# Side-chain replacements in a minibinder against a SnoaL-like protein

The target is a SnoaL-like domain-containing protein from Actinomycetes.

Target sequence: MHPFRQAVENGDLAAAEALFADDVVFTSPIAFKPYPGKAVTAAFLRGAARVFEDFQYVREIVNVDGRDHALVFTAKVKGRVVHGCDFLHLNEDGLIDELTVMVRPLSAATALSEAMGAQFDRIQQEALGG

Starting binder sequence: SAVRRPLTPEELRGLARQAAAAEAFLRARGAGPGEIRRKTKLALYMYKPPTGMEHIDVDYAYEVVQRYLRR

A model of the two together, with the target as the first chain:
Amino acid sequence: MHPFRQAVENGDLAAAEALFADDVVFTSPIAFKPYPGKAVTAAFLRGAARVFEDFQYVREIVNVDGRDHALVFTAKVKGRVVHGCDFLHLNEDGLIDELTVMVRPLSAATALSEAMGAQFDRIQQEALGG
Amino acid sequence: SAVRRPLTPEELRGLARQAAAAEAFLRARGAGPGEIRRKTKLALYMYKPPTGMEHIDVDYAYEVVQRYLRR
Repeated sequence: MHPFRQAVENGDLAAAEALFADDVVFTSPIAFKPYPGKAVTAAFLRGAARVFEDFQYVREIVNVDGRDHALVFTAKVKGRVVHGCDFLHLNEDGLIDELTVMVRPLSAATALSEAMGAQFDRIQQEALGG
Repeated sequence: SAVRRPLTPEELRGLARQAAAAEAFLRARGAGPGEIRRKTKLALYMYKPPTGMEHIDVDYAYEVVQRYLRR
């Protein structure tokens, strides 16, 4: 079990954030452009934690060299069931330098987009403060 | 594939509000001019409306917004 999974399952977002490389790049399931940097990535993680209900990782897949982890999850957003995957890439220091999130179905992704949009000012301020 | 196209009045007003809010937040926290410029561009990068602006060059958008705010 990757420490990021354990930190998120325990609700310890500070521990999860500590696993990001300074130059981590976050690719959200909604926005086209990636978001570079630890501060932005952490802000989106904190925002997502406020939005997702009943969050649970249900499967972890690791490639041969241990550098790529796929963490499959289920959650709810405003009562809608979402299934998704957190794809982690680890650099040579074992820190996360890429986080890509994908979700389905479309109706749940739409609800997630709206809920994250309602959080946007707070997420932005957290990113700018960090 | 960053794009430099004219911004609509609606796009410009939205970006200008974001830039002004970011600058005020950063000044209140004691940020210097270099940090304010850099993080205001980040705020504009994060903001983007769902359609049409996701490819806009952020340096371009920042320049256009700064001219608008000086008026």

All structures and binding effects described here come from computation rather than measurement.

## 1. A43S

In binder helix 2, A43 rests against target Q124 and L128, and its backbone hydrogen-bonds to Q124. In simulations, the A43S mutant is predicted to bind less favorably than the starting design, which remains the running best.

Serine adds a hydrogen bond to Q124 but loses contact with L128. The new bond apparently does not repay the loss of nonpolar packing.

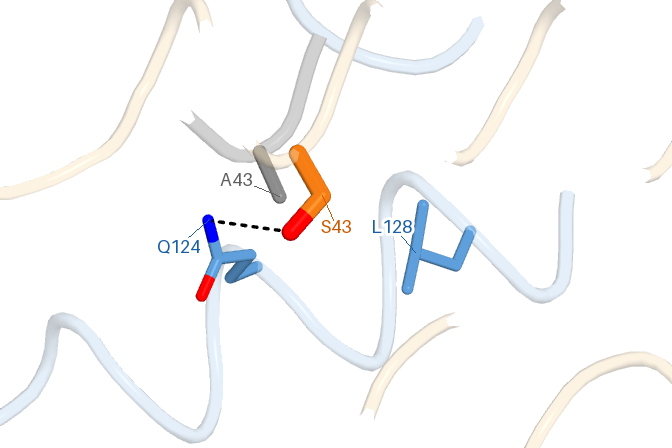
A43S near target Q124 and L128, with the old side chain gray, the new one orange and target residues blue. Here and below, any dashes link polar atoms that lie close in one sampled model; the text goes by what most predictions agree on, which may be fewer bonds.

## 2. A43E

A43E exchanges the same methyl group, beside target Q124 and L128, for a longer, charged side chain. The replacement is predicted to reduce affinity sharply.

No reliable complex emerges. Glutamate may crowd the site, and burying its charge beside leucine would be costly. A43 stays.

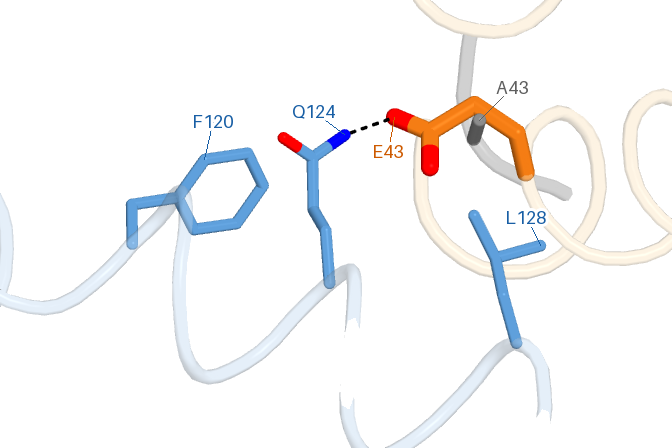
A43E with target F120, Q124 and L128.

## 3. K39R and L42F

In helix 2, binder K39 hydrogen-bonds to the backbone of target L128, while L42 touches target V40 and L128. The K39R/L42F mutant stands far below the running best in predicted binding and is dropped.

Its placement on the target is uncertain. Either larger side chain could disturb the fit, but their effects cannot be separated.

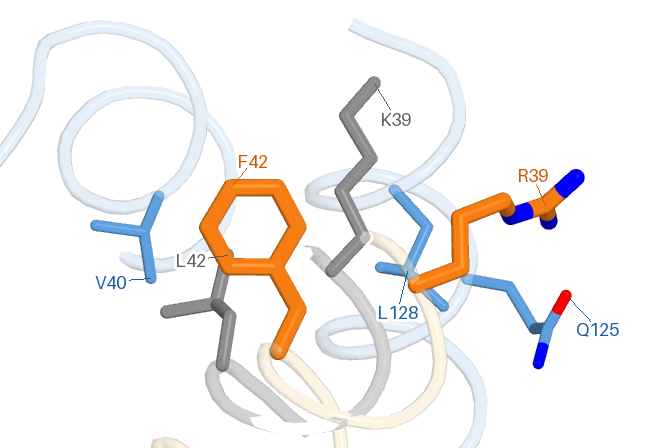
K39R and L42F with target V40, Q125 and L128.

## 4. Q18Y

In helix 1, binder Q18 hydrogen-bonds to target Q124. The binder bearing Q18Y is predicted to underperform the running best by a wide margin.

The model finds no dependable binding arrangement. A bulky, rigid ring probably cannot reproduce the bond made by glutamine's flexible amide. Q18 is retained.

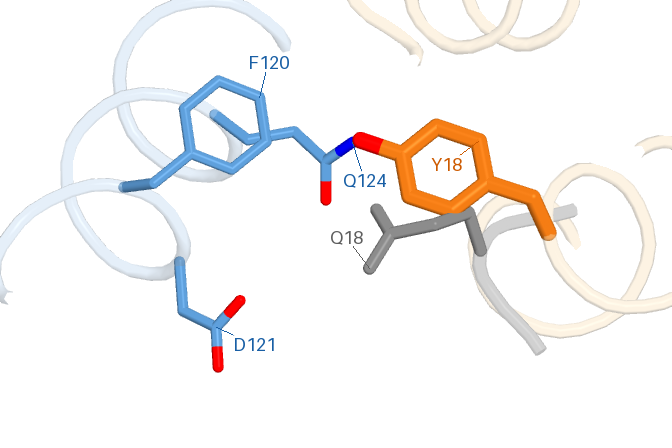
Q18Y with target F120, D121 and Q124.

## 5. A22I and K39L

Binder A22, in helix 1, only grazes target L128, whose backbone accepts a hydrogen bond from binder K39. Compared with the running best, the A22I/K39L mutant is expected to bind much more weakly.

Its contacts cannot be assigned with confidence. Leucine cannot supply lysine's hydrogen bond, and isoleucine may crowd L128, so either could be responsible. Neither is kept.

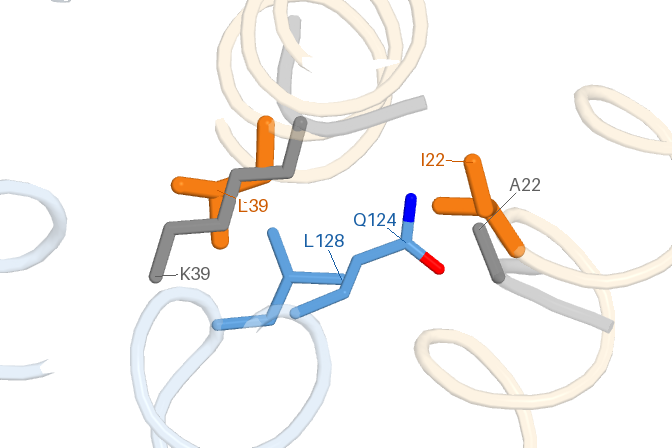
A22I and K39L with target Q124 and L128.

## 6. E54D

Binder E54 sits in a loop and leans on target F32. E54D seems to leave modelled affinity about the same, and the running best is unchanged.

The shorter aspartate only brushes target F32 and K33, while binder Y47 gains a backbone hydrogen bond to K33. Either the original packing matters little or the new bond offsets its loss.

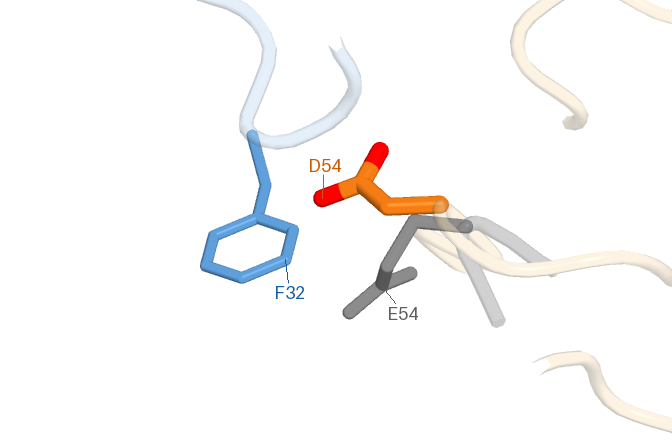
E54D with target F32.

## 7. M46E and Y47R

From helix 2, binder M46 reaches among target Y35, V40, F44, F120, Q124 and A127, while its neighbor Y47 skims target F120. In simulations, the M46E/Y47R mutant is predicted to bind far less favorably than the running best and is discarded.

The complex has no trustworthy geometry. Placing glutamate in a largely hydrophobic pocket is a plausible cause, although arginine may contribute.

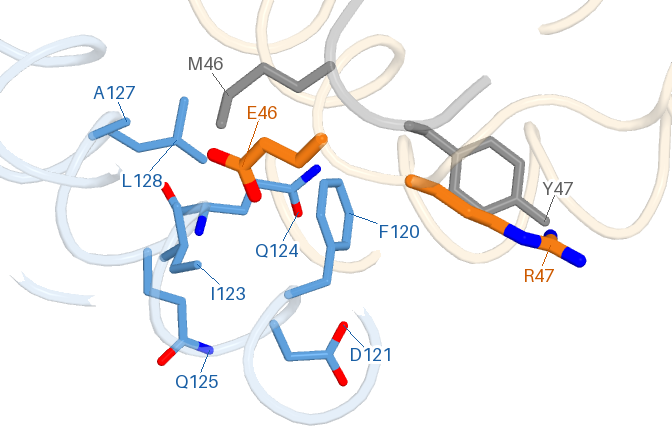
M46E and Y47R, laid onto the earlier design's pose, with target F120, D121, I123, Q124, Q125, A127 and L128.

## 8. M46L

M46L offers the same target pocket a branched hydrophobic side chain. The computed effect is a reduction in affinity, so M46 stays.

Leucine still touches target Y35, F44, F120 and Q124 but misses V40 and A127. The pocket seems to need methionine's reach and flexibility as well as its nonpolar character.

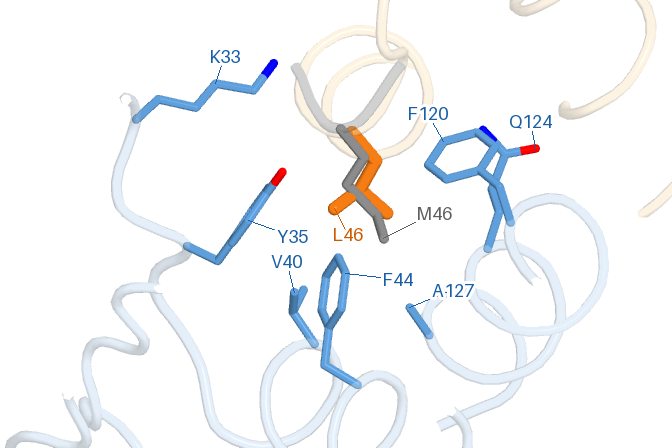
M46L with target Y35, V40, F44, F120, Q124 and A127.

## 9. Y45L

Binder Y45, in helix 2, lies along target K33, P34 and Y35 and hydrogen-bonds to the P34 backbone. In predicted standing, Y45L roughly matches the running best and is not adopted.

Leucine keeps the K33 and Y35 contacts but loses P34, and binder Q18 and A43 lose their contacts with target Q124. These losses do not explain the even result.

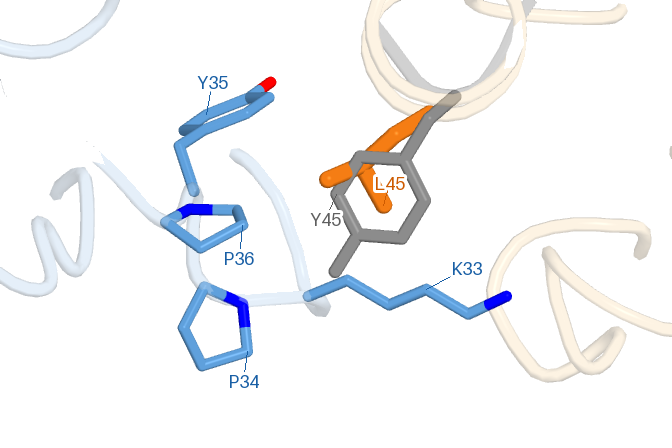
Y45L with target K33, P34, Y35 and P36.

## 10. P49I

Binder P49, in helix 2, makes no lasting contact with the target. The binder bearing P49I is predicted to outperform the running best and takes its place.

Isoleucine settles against target K33 and Y35. Binder E54 shifts from target F32 to K33, while binder Y45 stops packing against K33 and P34. The added nonpolar surface probably helps, and removing proline may also steady the helix.

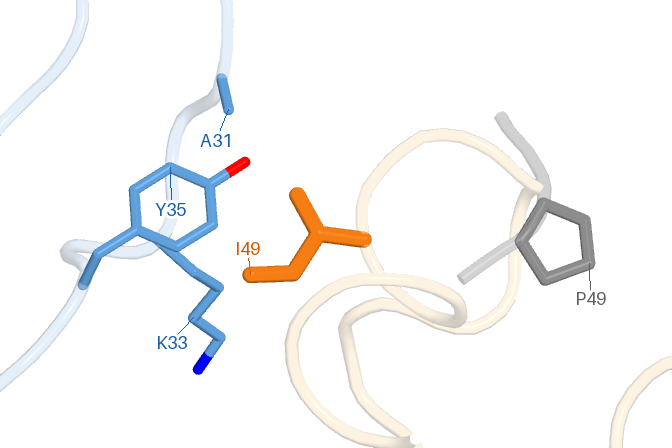
P49I, with the old binder laid onto the new pose, beside target A31, K33 and Y35.

## 11. L26M and P50W

Binder L26, in helix 1, touches target L128, whereas P50, in helix 2, has no consistent partner. Against the running best, the L26M/P50W mutant is expected to bind more tightly, and both replacements are carried forward.

Methionine keeps the L128 contact, and tryptophan covers target M116, G117 and F120. Binder L42 picks up target V40 and L128, and binder E54 bonds to the target F32 backbone. The new aromatic packing is an attractive explanation, but neither replacement is tested alone.

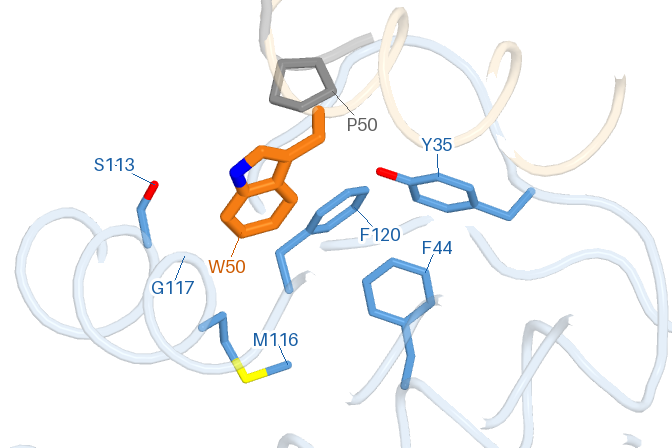
P50W with target Y35, F44, S113, M116, G117 and F120.

## 12. A43Q and E54I

Binder A43 adjoins target Q124 and L128, while E54 touches target F32 and K33 and bonds to the F32 backbone. Together, A43Q and E54I seem to diminish modelled affinity greatly, and neither is kept.

Both new residues retain their packing partners but lose the hydrogen bonds. Binder R29 also loses its bond to target G129, and binder L42 leaves L128. The earlier mutants at position 43 cast suspicion on glutamine, though this pair does not isolate it.

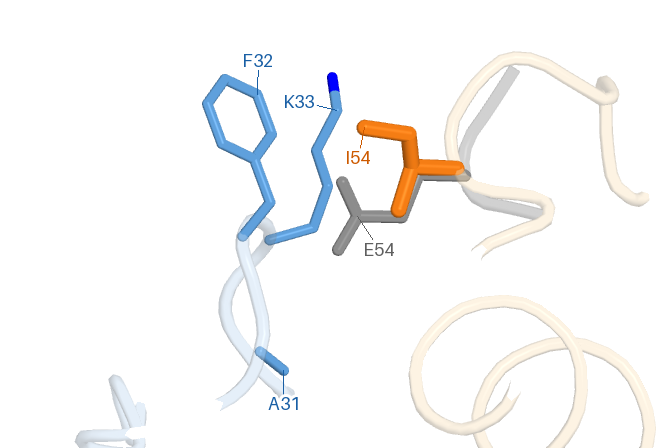
E54I with target A31, F32 and K33.

## 13. K48L

Binder K48, in helix 2, has no persistent target contact. In simulations, the K48L mutant is predicted to bind more favorably than the running best and succeeds it.

Leucine does not engage the target either. Elsewhere, binder K39 bonds to the target A127 backbone, binder L42 moves from L128 to A127, and binder E54 trades its F32 contacts for a backbone bond to K33. The benefit is presumably indirect, perhaps through helix stability or positioning.

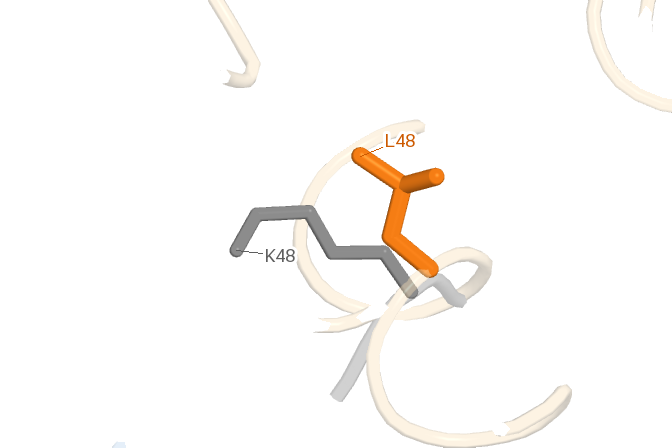
K48L, with no target residue near enough to draw.

## 14. Q18A

Binder Q18 still hydrogen-bonds to target Q124. Q18A is predicted to be an affinity-reducing replacement and is set aside.

Alanine falls out of contact with the target, and binder L42 loses target A127. Since both alanine and tyrosine do worse here, glutamine's length and amide probably matter.

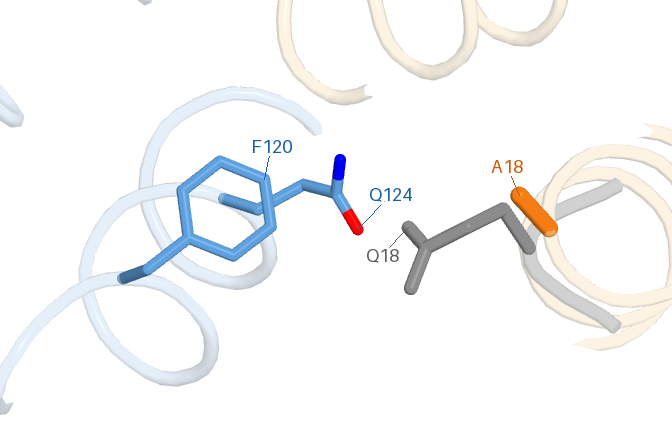
Q18A with target F120 and Q124.

## 15. E54A

Binder E54 now rests on target K33 and makes a backbone hydrogen bond to it. The computed standing of E54A is about level with the running best, which keeps E54.

Alanine still touches K33, without the bond. Binder L42 returns from target A127 to L128, and binder K39 and Y45 lose their bonds to target A127 and P34, respectively. The carboxylate at position 54 appears dispensable.

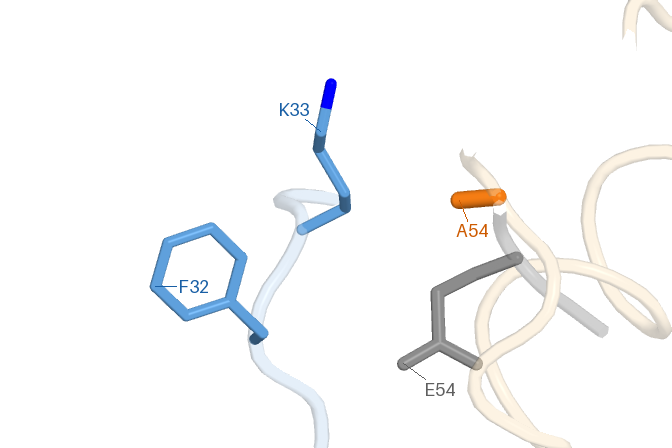
E54A with target F32 and K33.

## 16. M26R and Y45I

Binder M26 touches target L128, while Y45 meets target Y35 and P36 and bonds to the P34 backbone. The binder bearing M26R and Y45I is predicted to underperform the running best and is not retained.

Arginine still reaches L128, but isoleucine keeps only P36. Binder R29 loses target G129, and binder K39 loses its bond to target A127. These losses apparently outweigh the gains, which include a salt bridge from binder R17 to target D121. Either replacement could be the cause.

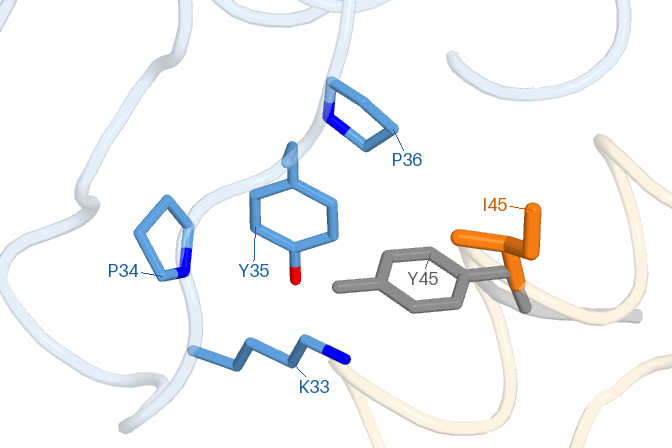
Y45I with target K33, P34, Y35 and P36.

## 17. I49A and W50F

Binder I49 contacts target K33 and Y35, and W50 lies over target G117 and F120. Relative to the running best, the I49A/W50F mutant is expected to bind more weakly, so it is dropped.

Alanine keeps only Y35, while phenylalanine touches target M116, G117 and F120. Binder K39 and L42 lose target A127, and binder M46 loses target I123. The smaller pair probably fills this surface less well, although each residue's share is unknown.

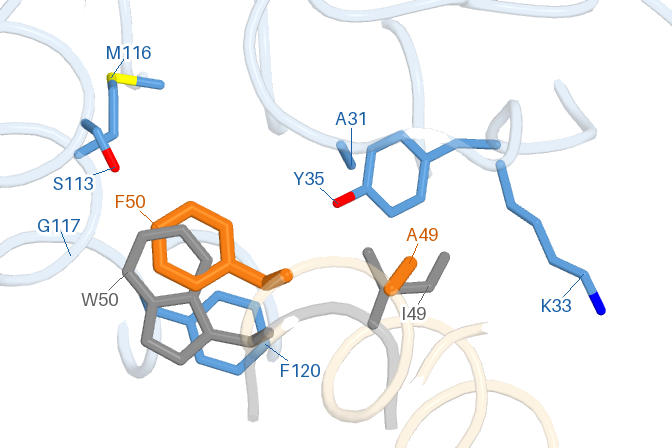
I49A and W50F with target K33, Y35, M116, G117 and F120.

## What the target asks of a binder

The overall best is mutant 13, which carries L26M, K48L, P49I and P50W. It is predicted to bind far better than the starting design, through a confidently modelled interface.

Final binder sequence: SAVRRPLTPEELRGLARQAAAAEAFMRARGAGPGEIRRKTKLALYMYLIWTGMEHIDVDYAYEVVQRYLRR

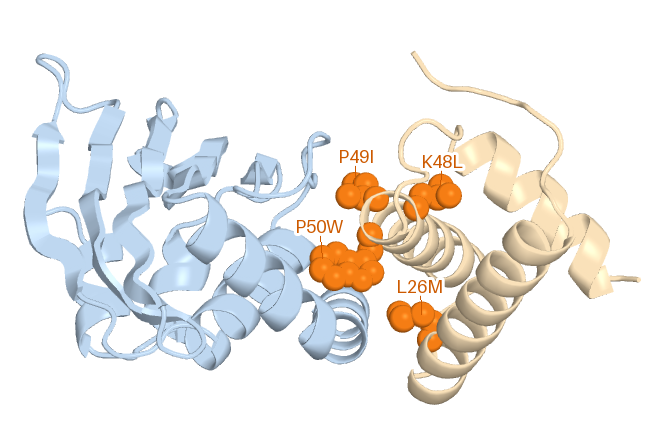
The final complex, with the target pale blue, the binder pale orange and side chains that differ from the start as orange spheres.

The predictions favor a largely hydrophobic face on binder helix 2. Flexible M46 fills the pocket around target Y35, V40, F44 and F120, and small, nonpolar A43 fits beside target Q124 and L128. Bulky residues extend this face, with I49 against target K33 and Y35 and W50 over target G117 and F120, though W50 is tested only in combination. Leucine at binder position 48 appears to help indirectly.

Around this core, the favored designs keep binder Q18 for its hydrogen bond to target Q124. They also retain binder K39 for bonds to the target backbone, with nonpolar residues at positions 26 and 42, although that evidence comes from paired replacements. Binder position 54 tolerates aspartate or alanine, and position 45 tolerates leucine.

The predictions argue against larger or polar residues at binder position 43, a shorter or charged side chain at 46, and loss of the amide at 18. They also disfavor enlarging positions 39 and 42 together or shrinking 49 and 50 together.